Substitutions in a nanobody against an Acinetobacter DUF7668 protein

The target is a DUF7668 domain-containing protein from Acinetobacter.

Target sequence: MNDNLKSLYDEGPQAIPSIWRNTIFEIVEACKNYDIGSYNQIKGIVSIDTDNFEEIISDINTYGEFLISLPDQTWESSQCIWKGDSCWHVFIDLFTISEGKSDLILFLTVEIDKNNSFSFNVNNFYVP

Starting nanobody, numbered sequentially rather than by an antibody scheme: EVQLVESGGGLVQAGGSLRLSCVASGITIGNDLMAWYRQPPGNERDWVATIQFDRTKYADSVKGRFTVSRDNAKNTLYLQMNSLEPEDTATYYCWDDNNGIWGQGTLVTVSS

This is the structural model for those sequences.
Amino acid sequence: MNDNLKSLYDEGPQAIPSIWRNTIFEIVEACKNYDIGSYNQIKGIVSIDTDNFEEIISDINTYGEFLISLPDQTWESSQCIWKGDSCWHVFIDLFTISEGKSDLILFLTVEIDKNNSFSFNVNNFYVP
Amino acid sequence: EVQLVESGGGLVQAGGSLRLSCVASGITIGNDLMAWYRQPPGNERDWVATIQFDRTKYADSVKGRFTVSRDNAKNTLYLQMNSLEPEDTATYYCWDDNNGIWGQGTLVTVSS
Repeated sequence: MNDNLKSLYDEGPQAIPSIWRNTIFEIVEACKNYDIGSYNQIKGIVSIDTDNFEEIISDINTYGEFLISLPDQTWESSQCIWKGDSCWHVFIDLFTISEGKSDLILFLTVEIDKNNSFSFNVNNFYVP
Repeated sequence: EVQLVESGGGLVQAGGSLRLSCVASGITIGNDLMAWYRQPPGNERDWVATIQFDRTKYADSVKGRFTVSRDNAKNTLYLQMNSLEPEDTATYYCWDDNNGIWGQGTLVTVSS
């Protein structure tokens, strides 16, 4: 049951644990559809207000390509990094309709609380 | 049953026009991210055009010649193809990303 959890605390990049993957899929789906309502209903999400959601969407629009639903291929290359203080930085490779795998990255933060529940907070979309 | 069905393909001379239709059933296409792809004989499937909400984008090879649009009352996506060239010969496919489904394709042959 904890097959990915011990390695999550190792130094350096780690694969995205399977227990986060559905939540991350839902995050990308809501963002690609510009749907703050669906976004704020995601289990474990740190809620976002309209102004901050528009900033996130502006990052996507500035990139100028159409995000597609997150394919399973992303799990082969996407990474998370333990930062201490109950926190991971998570970097998700994204896919667009015209490019396939894109230069655009989703950066989010995952935190674990004392009850071993995860919360997810989107930082931004960017090109490294 | 959820499906996309393309029609409107056929044989046309270079310089001609065709309008492809993609009729959805079992879903409402609404503002979905939808796209046209084409697969030339013996080649990989290539992206042609995308629509999401009112936003459209085109492959460089078709800009100014092709127009993607949709009619939500008819639950139909269109591709208007003008100034056709032999290089446009392909099977054209409709894709709905929100529902993860492809149509079965319609063949377009452009003769010189």

Structures and outcomes here are computed, not measured: each verdict on binding reflects how a predicted interface scores.

Q: What happens when the nanobody takes F53V in CDR2 and N98L in CDR3?

A: The pair scores far below the starting design, which remains the incumbent, the best so far. The binder's Phe53 originally rests against target Asn33 and Tyr34, while its Asn98 hydrogen-bonds to target Lys32 and Asn33. Valine has less reach than phenylalanine, and a leucine side chain cannot hydrogen-bond. Either loss could matter, but the variant has no reliable predicted pose to inspect.

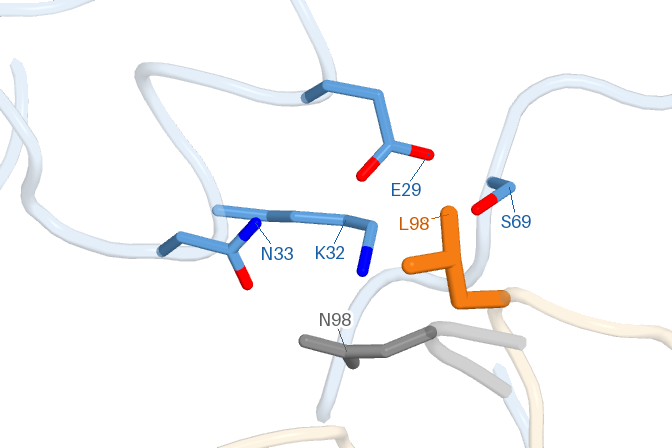
N98L is shown with the old side chain in gray, the new one in orange, and target Glu29, Lys32, Asn33 and Ser69 in blue. These views use one predicted model apiece and draw its polar contacts as dashes; the text goes by what most predictions agree on, which may be fewer bonds.

Q: How does L33I in CDR1 fare?

A: It scores below the incumbent and is dropped. The binder's Leu33 lies against two hydrophobic target residues, Phe66 and Ile97. Isoleucine is the same size but branches closer to the backbone, which may fit poorly among its present neighbors. The prediction cannot place this variant with confidence, so that remains an inference.

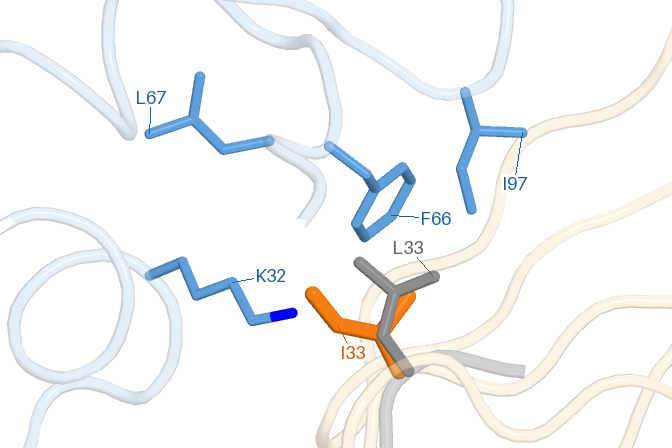
Binder substitution L33I appears with target Lys32, Phe66, Leu67 and Ile97.

Q: What does R55K do in CDR2?

A: The variant scores about level with the incumbent, which stays. The binder's Arg55 hydrogen-bonds to target Asn61 and leans on target Phe66. Lysine keeps the positive charge and both contacts, and adds a hydrogen bond to target Tyr34. That extra bond brings no evident benefit.

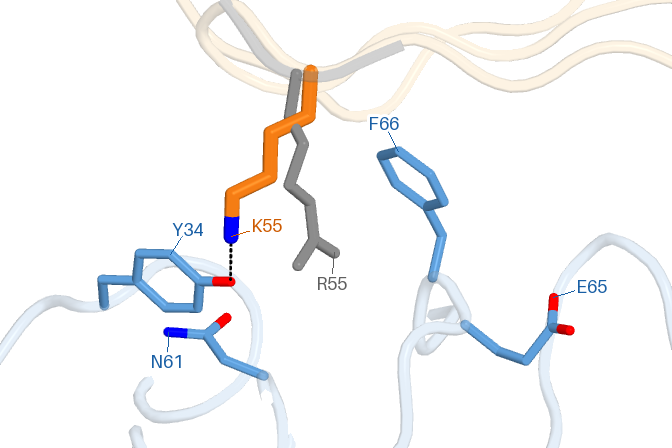
R55K is drawn beside target Tyr34, Asn61, Glu65 and Phe66.

Q: What comes of N98T in CDR3?

A: This trial scores below the incumbent, so the binder keeps Asn98, whose amide hydrogen-bonds to target Lys32 and Asn33. Threonine is also polar, but it is shorter and branched, and its hydroxyl may not reach the same partners. No dependable pose emerges to confirm this.

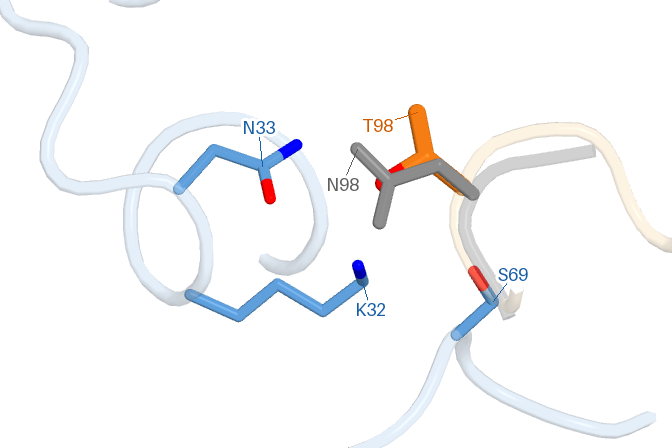
Target Lys32, Asn33 and Ser69 accompany N98T in this view.

Q: What about W95D, also in CDR3?

A: It scores far below the incumbent and is discarded. The binder's Trp95 has no consistent contact with the target, and the variant's placement is uncertain, so contacts do not explain the drop. One possibility is that the large ring supports the nanobody's own loop in a way that a small, charged aspartate cannot.

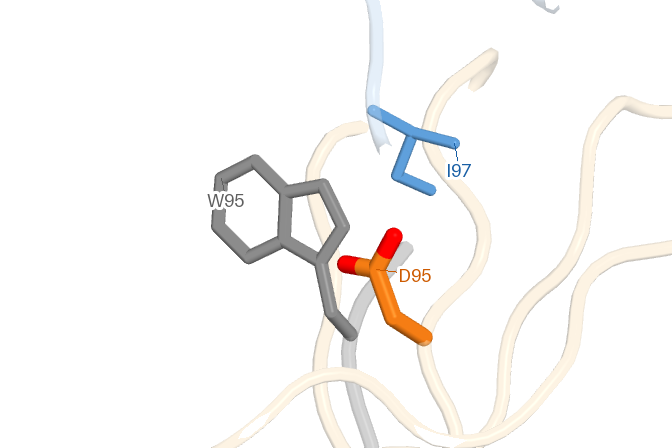
Binder substitution W95D is shown with target Ile97.

Q: How do T56Q in CDR2 and D97S in CDR3 fare together?

A: They land far below the incumbent, and neither is kept. The binder's Thr56 only grazes target Phe66. Its Asp97 does much more, forming a salt bridge with target Lys32, touching target Ile68, and hydrogen-bonding to the backbone and side chain of target Ser69. Losing that carboxylate is the likelier cause, though a double substitution with no trustworthy pose cannot settle it.

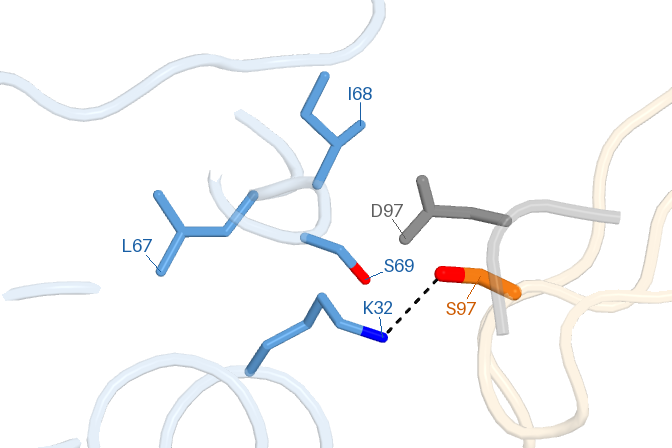
D97S appears alongside target Lys32, Leu67, Ile68 and Ser69.

Q: What is the effect of T56A on its own?

A: The design scores about the same as the incumbent, and the binder retains Thr56. Threonine and alanine both just brush target Phe66. Trimming away a hydroxyl and a methyl makes little difference, which suggests that neither does much work at this interface.

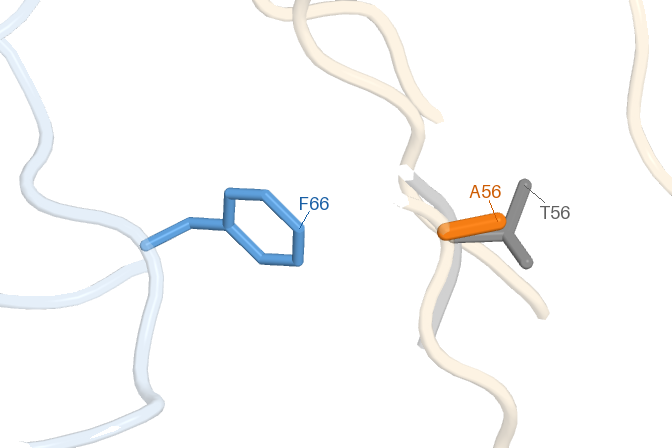
T56A is pictured with target Phe66.

Q: What happens when F53T is paired with W95M?

A: The result scores far below the incumbent and is set aside. Two aromatic rings disappear from the binder: Phe53, which lies against target Asn33 and Tyr34, and Trp95, which has no stable target partner. Lost packing, an altered loop or both could be responsible. The modelled complex is too uncertain to tell.

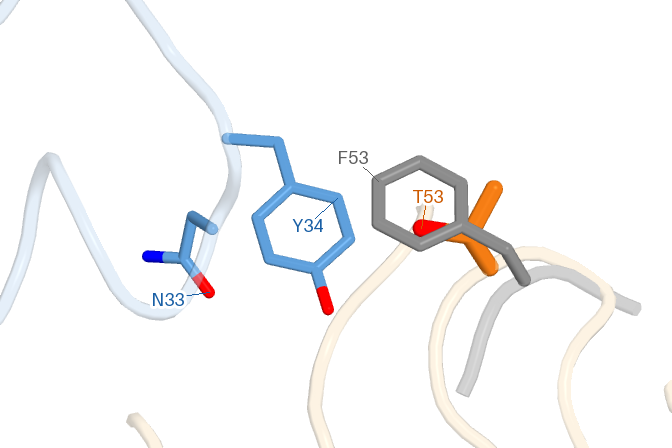
This close-up shows F53T with target Asn33 and Tyr34.

Q: How does the design respond to D97R?

A: It scores far below the incumbent, so the binder's Asp97 stays. Arginine puts a positive charge where a negative one pairs with target Lys32, and it cannot accept hydrogen bonds from target Ser69 as a carboxylate can. Repulsion and bulk are plausible causes, although no convincing pose is predicted.

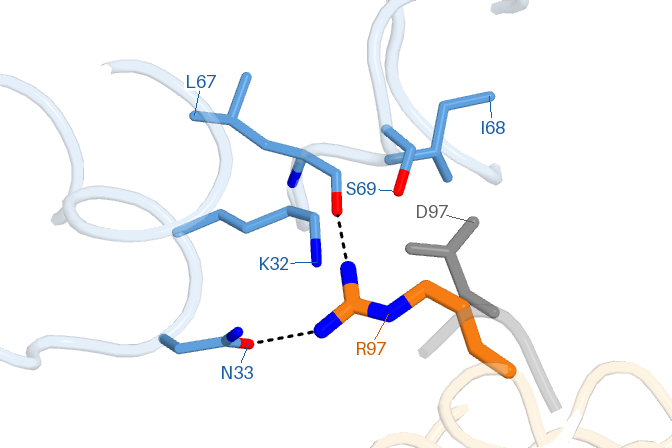
D97R is drawn with target Lys32, Asn33, Leu67, Ile68 and Ser69.

Q: What about two tyrosines, R55Y and D97Y?

A: Together they score far below the incumbent and are dropped. The binder gives up Arg55, which contacts target Asn61 and Phe66, along with the charge that pairs its Asp97 with target Lys32. Where the tyrosines would sit is unclear. The other trials at position 97 cast suspicion on D97Y, but R55Y may contribute too.

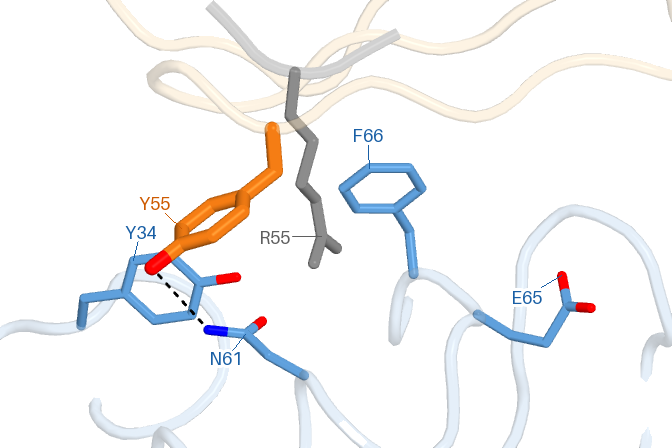
R55Y appears with target Tyr34, Asn61, Glu65 and Phe66.

Q: What does R55S do?

A: It scores roughly even with the incumbent and is not adopted. Serine still touches target Phe66, but it lacks arginine's charge and loses the hydrogen bond to target Asn61. Taken with the lysine trial, this suggests that hydrogen bonds from binder position 55 count for little, whether added or removed.

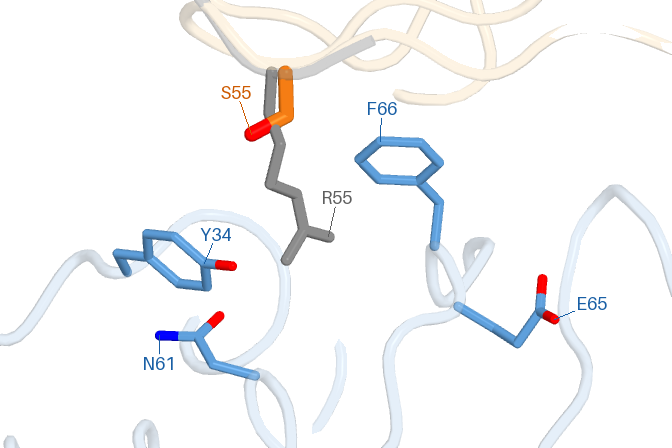
Target Tyr34, Asn61, Glu65 and Phe66 are shown around R55S.

Q: How does Q52L in CDR2 turn out?

A: The substitution scores far below the incumbent and is rejected. The binder's Gln52 both lies against target Phe66 and hydrogen-bonds to the backbone of target Lys32. Leucine could offer packing, but its side chain cannot make that bond. The amide may therefore help anchor the loop, though the variant yields no reliable pose for comparison.

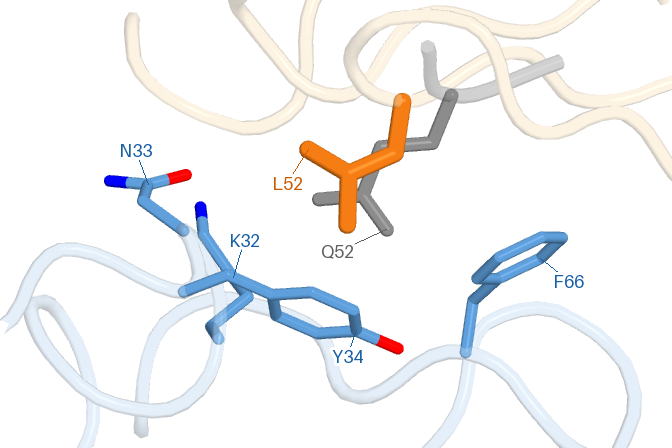
Q52L is shown with target Lys32, Asn33, Tyr34 and Phe66.

Q: What happens when L33I is combined with T50I in CDR2?

A: The pair scores far above the incumbent and replaces it, so both substitutions carry forward. Beforehand, the binder's Leu33 and Thr50 each touch target Phe66 and Ile97. Afterward, its Ile50 holds those contacts while its Ile33 rests against target Lys32.

Isoleucine replaces threonine's hydroxyl with a larger hydrocarbon group, which probably suits this hydrophobic patch better. Since L33I alone scores below the starting design, adding T50I is what reverses the outcome. Whether it would help as much beside the original leucine is untested.

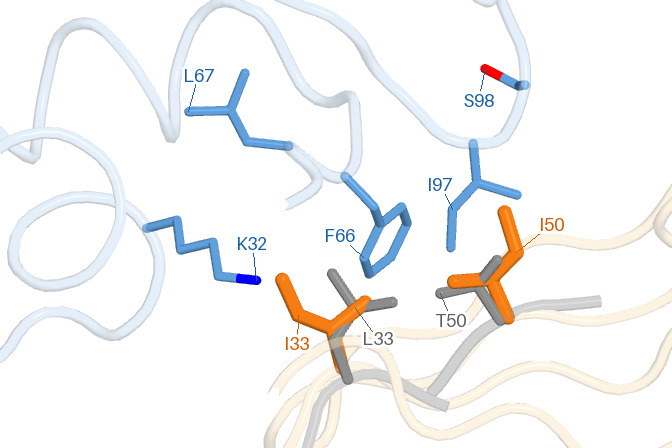
L33I and T50I appear with target Lys32, Phe66, Leu67, Ile97 and Ser98.

Q: What does R55F do to this incumbent?

A: It scores below the incumbent, and the binder keeps Arg55. In this background the arginine hydrogen-bonds to target Tyr34 and leans on target Phe66. Phenylalanine preserves only the packing, while elsewhere the backbone of binder Asp97 gains a hydrogen bond to target Ser69. Because serine is tolerated without a hydrogen bond in the earlier background, the trouble may be a rigid, nonpolar ring at a site better suited to polar groups.

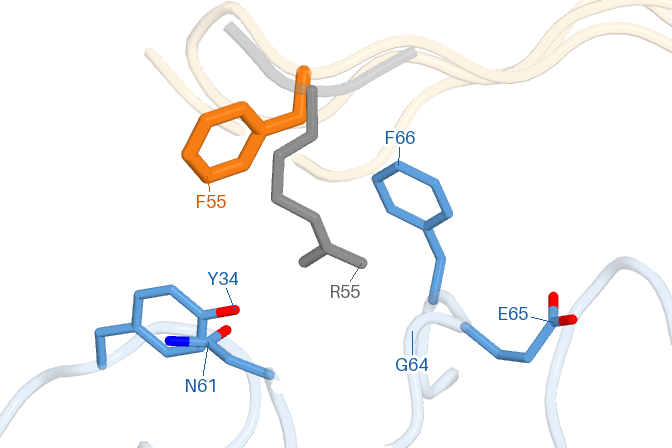
R55F is pictured with target Tyr34, Asn61, Gly64, Glu65 and Phe66.

Q: How do I33T and I50L fare together?

A: They score far below the incumbent, so both isoleucines stay. The binder's Ile33 touches target Lys32, and its Ile50 sits against target Phe66 and Ile97. Threonine makes the first position more polar, and leucine moves the branch point at the second. Either could spoil the fit, but the substitutions are not separated and the new pose is unresolved.

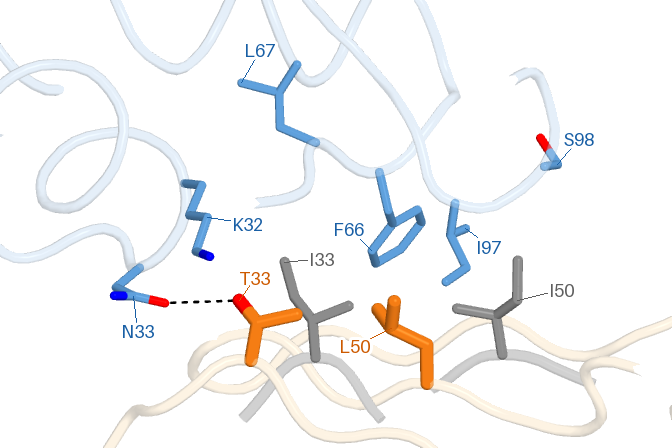
I33T and I50L are drawn with target Lys32, Asn33, Phe66, Leu67, Ile97 and Ser98.

Q: What comes of N98D?

A: The variant scores about on a par with the incumbent, which holds its place. Aspartate has nearly the shape of asparagine and keeps its hydrogen bond to target Asn33. It gains a salt bridge with target Lys32 but also sits near the negative charge of target Glu29, so attraction and repulsion may cancel. The binder's Trp95 also settles against target Ile68 and Ile97, with no net gain for the design.

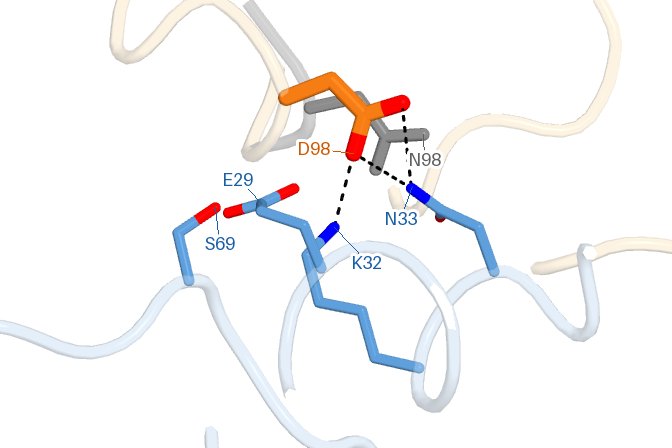
N98D appears beside target Glu29, Lys32, Asn33 and Ser69.

Q: What about Q52K with T56R, both in CDR2?

A: This combination scores far below the incumbent and is discarded. The binder's Lys52 keeps glutamine's contacts with target Phe66 and the backbone of target Lys32, and adds packing and a hydrogen bond with target Tyr34. Its Arg56, like threonine, only skims Phe66. Meanwhile, binder Arg55 trades its bond to Tyr34 for bonds to target Asn61 and the backbone of target Gly64.

These contacts do not account for the drop. Added positive charge, near both binder Arg55 and target Lys32, is one possible cost.

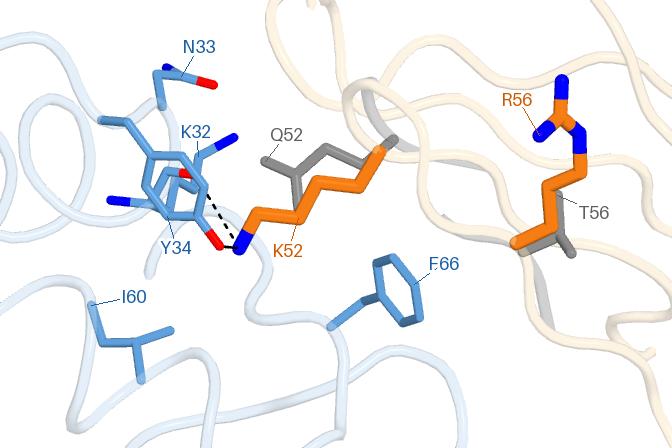
Q52K and T56R are shown with target Lys32, Asn33, Tyr34, Ile60 and Phe66.

Q: What is the effect of I33V in CDR1?

A: It scores above the incumbent and is carried forward alongside Ile50. The binder's Ile33 rests only on target Lys32, whereas Val33 meets both Lys32 and target Ile97. Valine has the same branching with one carbon fewer, which may let it sit more snugly at the edge of the hydrophobic patch. The gain comes even though binder Arg55 loses its hydrogen bond to target Tyr34.

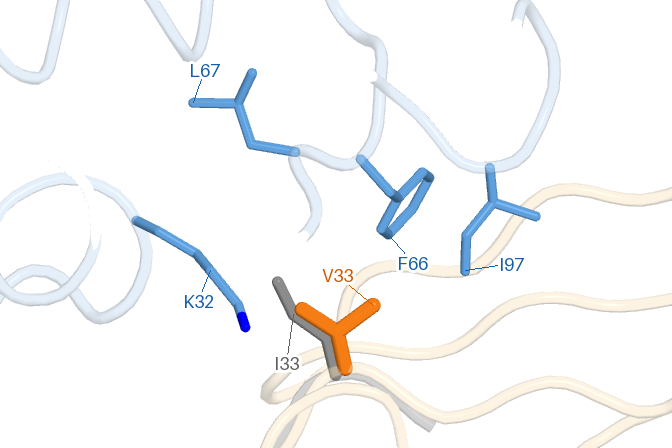
I33V is drawn with target Lys32, Phe66, Leu67 and Ile97.

Q: How does D97G in CDR3 turn out?

A: It scores far below the incumbent and is not kept. The binder's Asp97 supplies a salt bridge to target Lys32, packing against target Ile68 and a hydrogen bond to the backbone of target Ser69. Glycine hardly reaches Lys32 or Ser69. Elsewhere, binder Val33 shifts from target Lys32 to Phe66, and binder Trp95 meets target Ile97. That packing apparently cannot replace the carboxylate, and glycine may also loosen the loop.

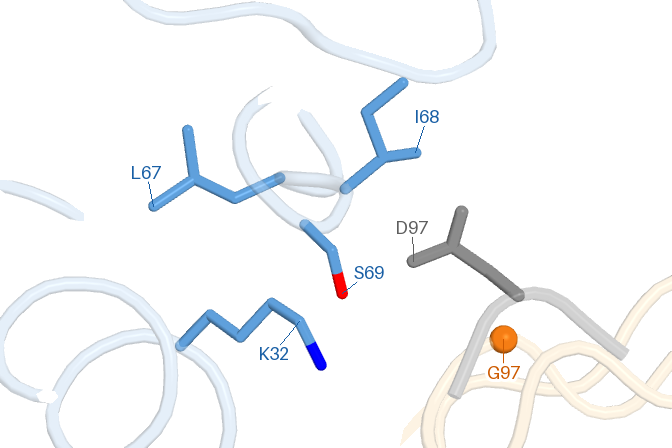
D97G is pictured with target Lys32, Leu67, Ile68 and Ser69.

The best design overall differs from the start by L33V and T50I. It scores far above the starting nanobody, and its interface is predicted with confidence.

Final sequence: EVQLVESGGGLVQAGGSLRLSCVASGITIGNDVMAWYRQPPGNERDWVAIIQFDRTKYADSVKGRFTVSRDNAKNTLYLQMNSLEPEDTATYYCWDDNNGIWGQGTLVTVSS

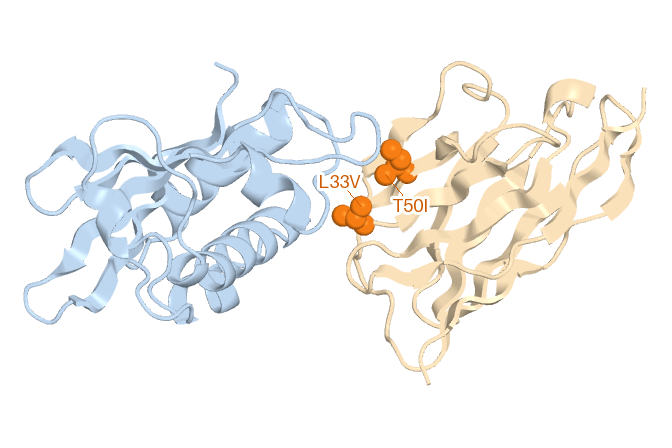
The whole final complex shows the target in pale blue and the binder in pale orange, with the side chains changed by L33V and T50I as orange spheres.

The predictions favor a binder that covers target Phe66 and Ile97 with closely fitting hydrophobic side chains. The best combination tried is isoleucine at binder position 50 with valine at 33, while the framework's Trp47 lies against target Ile97 and Ser98. Positions 33 and 50 are best judged together: Ile33 appears in designs both below and far above the start, and Thr33 with Leu50 fares very poorly.

Around that patch, the predictions favor particular polar partners. The clearest is binder Asp97, facing target Lys32 and Ser69, since every design that replaces it scores far below its incumbent. Binder Gln52 offers an amide to the backbone of target Lys32, and position 98 accepts asparagine or the similarly shaped aspartate for bonding to target Asn33. The binder's aromatic Phe53, against target Tyr34, looks worth keeping, though it is only replaced in pairs. So does its Trp95, for reasons the contacts leave unclear. Binder Lys57 forms a salt bridge with target Glu65 but, like Trp47, is never varied.

There is more freedom at binder position 55, where lysine and serine match arginine in the starting background, and at 56, where alanine matches threonine. For predicted binding, the things to avoid are removing or reversing the charge at 97, leucine at 52, aspartate at 95, threonine at 98, phenylalanine at 55, and positive charges added at 52 and 56 together.